Side-chain changes in a minibinder against a molybdopterin synthase sulfur carrier subunit

The target was the molybdopterin synthase sulfur carrier subunit from Loigolactobacillus.

Target sequence: MEVKLFAMLAEQLGAQVHLKVSEPITADKIKQAMVAQFPQTMGVIKDSMVAVNQTFVTTEQFAAQQVNEIALIPPVSGG

Starting binder sequence: GLSEEDKETLRKAYHIIANFAEHPEYAKAKFFAPALIAIAEVLGGDVPSYSDYGYSLPSEDEAREAAKAAIEVLKKNGFDEQAKKVEEAINQ

Predicted starting complex, target first:
Amino acid sequence: MEVKLFAMLAEQLGAQVHLKVSEPITADKIKQAMVAQFPQTMGVIKDSMVAVNQTFVTTEQFAAQQVNEIALIPPVSGG
Amino acid sequence: GLSEEDKETLRKAYHIIANFAEHPEYAKAKFFAPALIAIAEVLGGDVPSYSDYGYSLPSEDEAREAAKAAIEVLKKNGFDEQAKKVEEAINQ
């Protein structure tokens, strides 16, 4: 699945990446897949916000066909 | 492109909205995702880092006012689709 990236994630990796995430799709699984594929992102990903279909999600579960887009928004706090 | 003043308005708005949205305990925080995404699409590499403006936790009203300032700049500069997304987000 394609994940849109912004800010320092986009600077490091480009505007989007492809991830394999098994169902049910969750914010935590998306973050885990990001860190597994791009270990250098661990420090930023742990506090990043995950948007599914233009809404920030935390514990919600999705089937693959329910997901139209995913975005990762790095934190602006904690610096 | 964007003037430096308009760019700074968008950068400050992004920072304020993101600080609010990072707190999922606020019921409205999750609805600000389209605003952050729309502003980030326009800013590109100019999206602020966490050290650019200092930290303070904004209220929901402060996040909405920041979004309104962003809408004005987006419309002025021809980013009508992004402005619509921000407007819809804050009307949740």

All structures and outcomes described here were computed, and none was tested by experiment.

The first step, K30→L in the binder's second helix, was predicted to be strongly deleterious. K30 had rested against target T55 and F56 and shared a backbone hydrogen bond with F56. With leucine, the binder could not be placed reliably. Since either residue could form that backbone bond, the loss probably reflected lysine's reach, flexibility or charge.

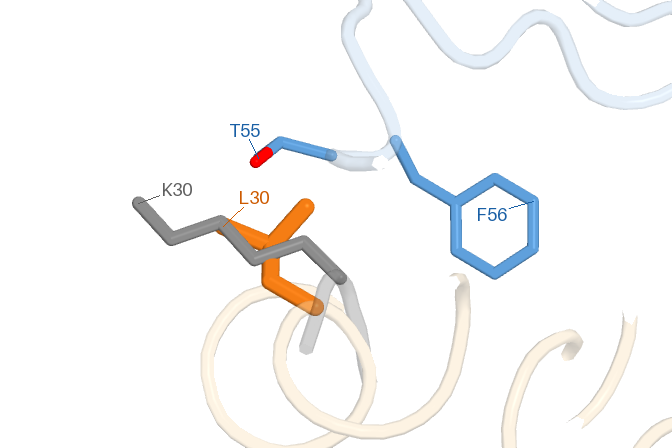
K30→L beside target T55 and F56, with the old side chain in gray, the new one in orange and target residues in blue. In every panel, a dashed line is a polar contact in that particular model; a bond that most other predictions lack is treated as absent in the text.

With E22→K in the first helix, predicted affinity decreased. The glutamate had contacted target M49 and P75 and hydrogen-bonded to S77 and the backbone of V76 and S77. Lysine only grazed M49, plausibly because its amine cannot take over a carboxylate's role as a hydrogen-bond acceptor.

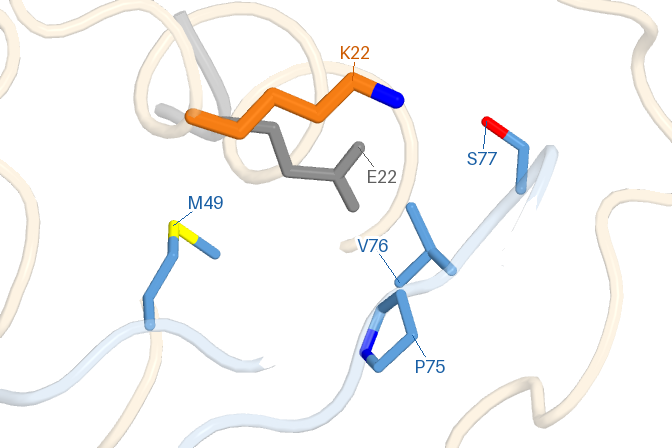
E22→K with target M49, P75, V76 and S77.

At the same position, E22→W was expected to reduce affinity sharply. No dependable complex emerged. Tryptophan likewise lacks glutamate's acceptor oxygens, and its bulk may have been hard to accommodate beside the target's C-terminal loop.

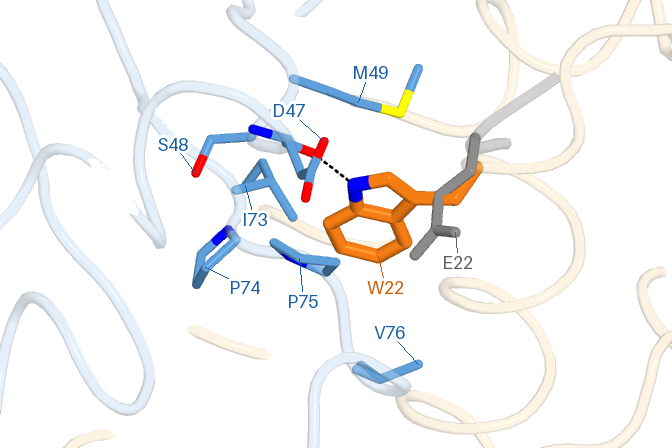
E22→W with nearby target residues, including M49, P75 and V76.

H15→F, also in the first helix, was predicted to be neutral, and the starting sequence remained the working design. Both rings lay against target V76, suggesting that this contact gained little from a more hydrophobic partner.

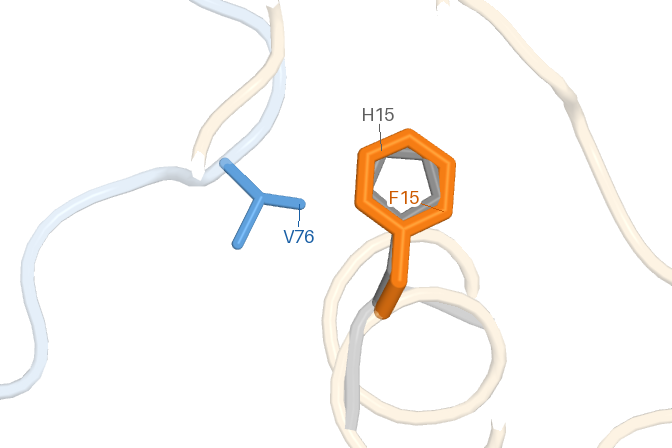
H15→F beside target V76.

Predicted affinity was far lower with K30→I. As with leucine, the binder's placement became uncertain, so neither branched hydrocarbon replaced lysine alongside target T55 and F56.

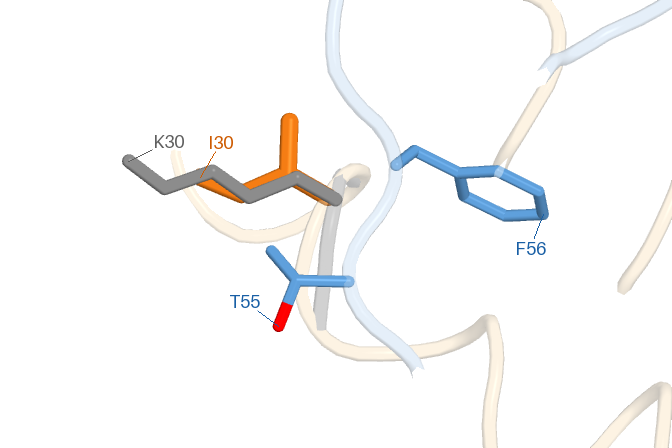
K30→I with target T55 and F56.

E41→K in the second helix left predicted affinity essentially unchanged and was not kept. Each side chain only brushed target F6, and charge seemed to matter little at this marginal contact.

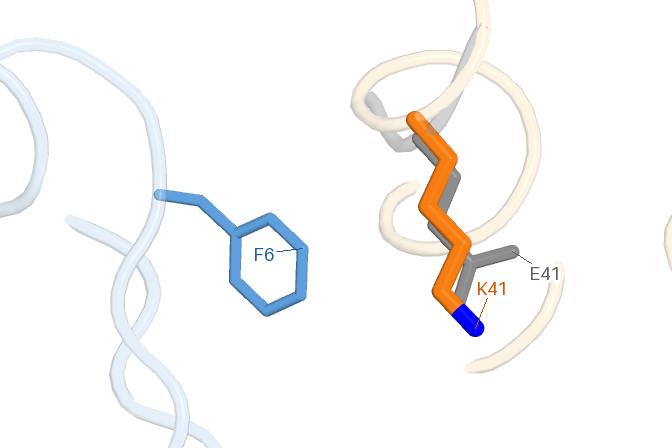
E41→K beside target F6.

The next step, I37→L in the same helix, was inferior by the score. Isoleucine had sat against target F6 and A71. Leucine kept F6 but exchanged A71 for Q54 and I73, while binder L36 also reached I73. As the two side chains are isomers, shape rather than size probably accounted for the decline.

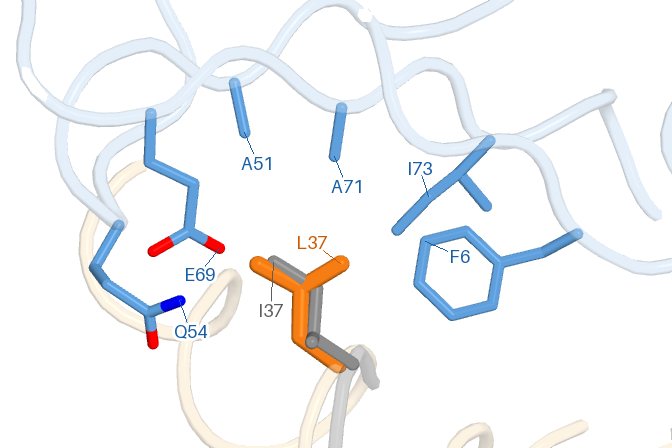
I37→L among target residues including F6, Q54, A71 and I73.

A21→I in the first helix was predicted to be highly deleterious. Alanine had fitted against target F56, whereas the variant had no trustworthy binding geometry. The helix may have approached the aromatic ring too closely to admit a larger, branched residue.

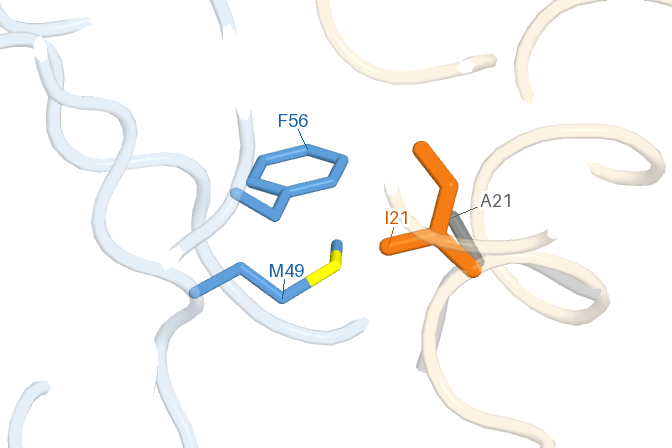
A21→I near target M49 and F56, with the variant overlaid on the earlier design's pose.

With A18→I, roughly one helical turn earlier, predicted affinity increased, and this variant became the working design. Alanine had reached only target V76, but isoleucine met M49 as well, apparently filling spare room between hydrophobic side chains. Elsewhere, binder I37 gained contact with target Q54, and binder E41 settled against target F6 and formed a salt bridge with K4. Binder Y14 lost target V76, and binder E22 lost target P75 and its hydrogen bond to the V76 backbone. The benefit may therefore have involved a wider adjustment of the interface.

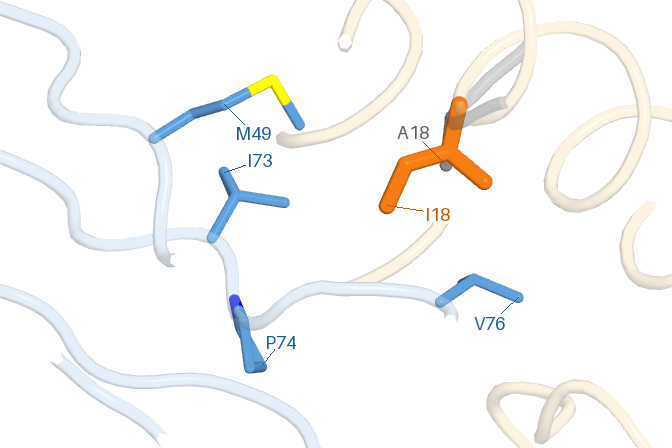
A18→I with target M49, I73, P74 and V76.

G45→Y, in a binder loop, was expected to reduce affinity. Glycine had made no persistent contact, and tyrosine reached target E11. However, binder I37 lost target Q54, and binder E41 lost its salt bridge to target K4. The loop may have needed glycine's conformational freedom more than an added peripheral contact.

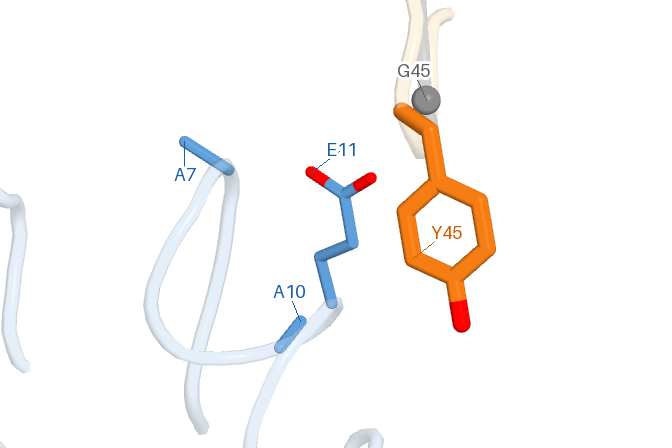
G45→Y near target A7, A10 and E11.

Predicted affinity fell steeply with I37→V. In the working design, isoleucine contacted target Q54 and A71, but with the shorter valine the complex was no longer modelled with confidence. Together with the leucine result, this suggested a site requiring both the length and the branching of isoleucine.

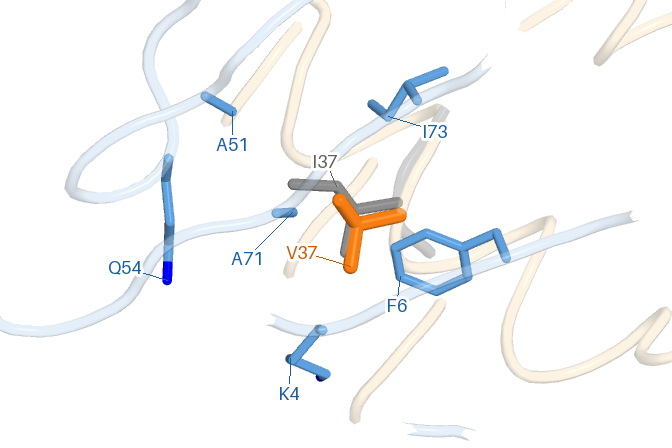
I37→V among target residues including F6, Q54, A71 and I73.

P24→A, in the loop after the first helix, was markedly inferior by the score. Proline had only skimmed target T58, and alanine made no lasting contact. Binder A21 shifted from target F56 to M49, while binder E22 regained target P75 and the hydrogen bond to the V76 backbone. So faint a direct contact hardly explained the size of the loss; proline's rigid ring may instead have held the neighbouring helices in position.

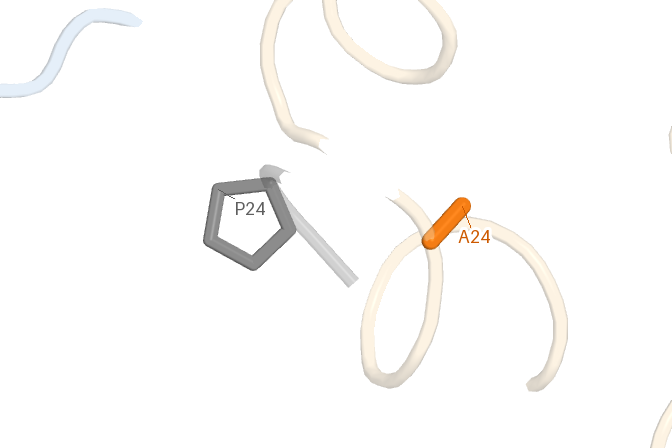
P24→A with the old binder overlaid on the new pose and no target residue close enough to be drawn.

A40→L in the second helix was predicted to be beneficial and joined A18→I in the working design. Alanine had touched target F6 alone, whereas leucine spanned F6 and I73, probably covering more of this hydrophobic surface. Binder Y50 exchanged its packing against target S77 for a backbone hydrogen bond with it, and binder E22 lost contact with target M49.

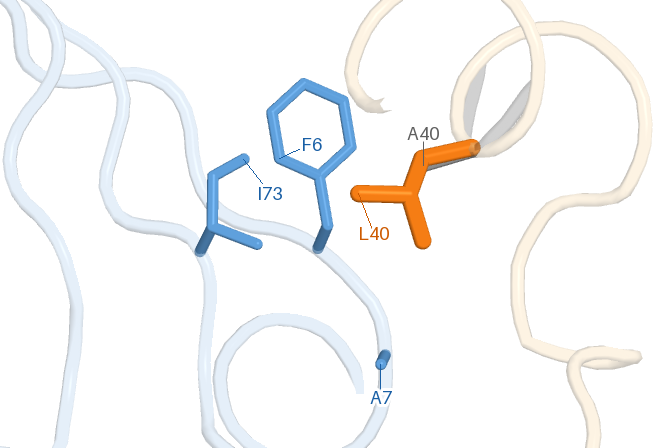
A40→L with target F6, A7 and I73.

Following I18→L, predicted affinity was much lower. Both residues contacted target M49 and V76, and the only other difference was that binder I37 gained target F6 while binder E41 lost it. These contacts did not account for so large a decline, although isoleucine's branch close to the backbone may have fitted the space more snugly.

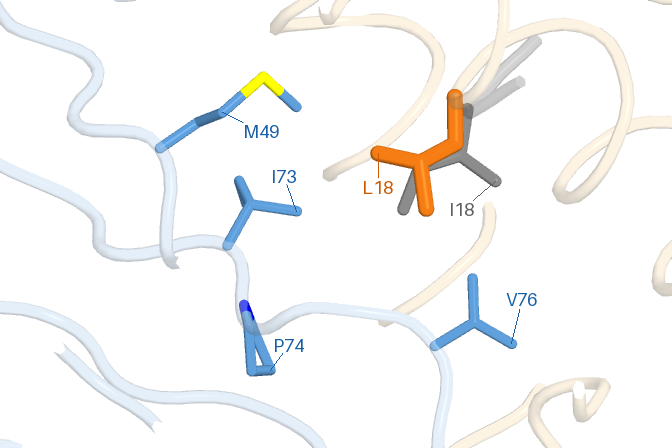
I18→L with target M49, I73, P74 and V76.

P34→Q in the second helix was predicted to be deleterious. Glutamine retained proline's contact with target Q54 and added a backbone hydrogen bond to it. Binder E22, I37 and V47 gained contact with target M49, F6 and A7, respectively, while binder E41 lost F6. The contacts gave no clear reason for the outcome, and proline may have mattered through its restraint of the backbone.

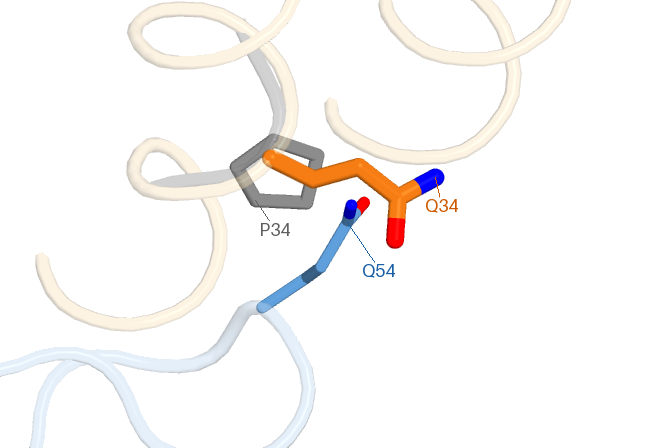
P34→Q beside target Q54.

K30→I, now made in the design carrying I18 and L40, was expected to reduce affinity greatly. This time a pose was obtained, in which isoleucine preserved the contacts with target T55 and F56 and the backbone hydrogen bond. Binder E22, V47 and Y50 gained packing against target M49, A7 and S77, respectively, and binder E41 lost target F6. The contacts left the penalty unexplained, but all substitutions at this position were consistent with a preference for lysine's long, flexible, charged side chain.

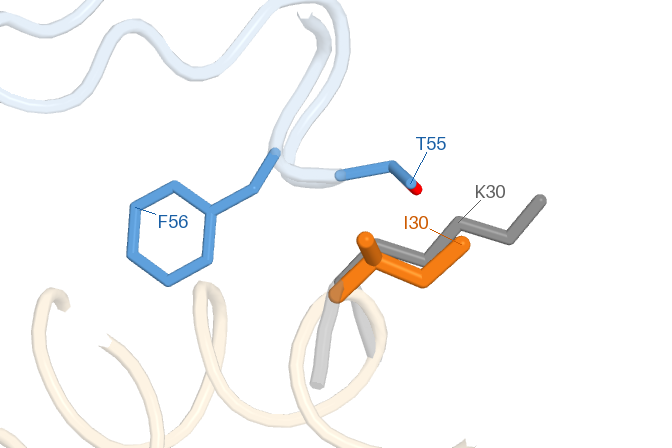
K30→I in the design carrying I18 and L40, with target T55 and F56.

The best design overall carried A18→I + A40→L. It was far superior to the starting design by the score, and its interface was predicted with confidence.

Final binder sequence: GLSEEDKETLRKAYHIIINFAEHPEYAKAKFFAPALIAILEVLGGDVPSYSDYGYSLPSEDEAREAAKAAIEVLKKNGFDEQAKKVEEAINQ

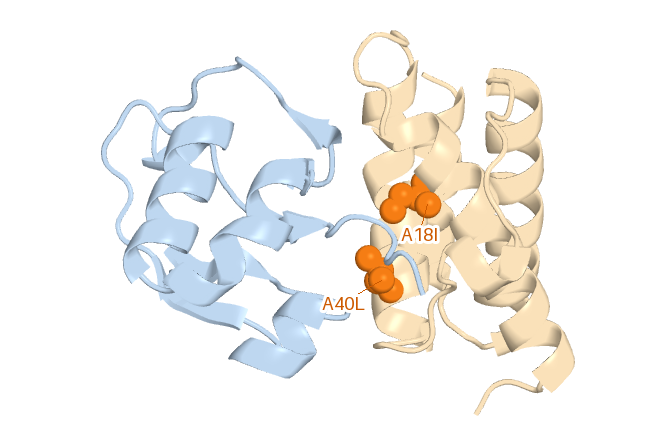
The final complex, with the target in pale blue, the binder in pale orange and the side chains that differ from the start as orange spheres.

For this target, the predictions favored hydrophobic side chains of closely matched shape: isoleucine at binder position 18 against target M49 and V76, leucine at 40 against F6 and I73, and isoleucine at 37 against Q54 and A71. The target strand bearing T55 and F56 was held by binder A21, K30, A33 and L36, with a small residue preferred at 21 and lysine at 30. Binder Y50, which was never varied, lay along target V76 to G78. The predictions also favored retaining the binder's P24, P34 and G45, possibly for their effects on the backbone, and E22, although that residue was tested only in the starting design and was not among the final interface's main contacts.

Changes to avoid, by the same predictions, were branched hydrophobic residues at binder positions 21 and 30, lysine or tryptophan at 22, and even conservative replacement of I18 or I37. The changes tried at 15 and 41 made little difference. Enlarging an alanine helped where adjacent hydrophobic surface appeared to be within reach, but an added contact or hydrogen bond did not by itself ensure higher predicted affinity.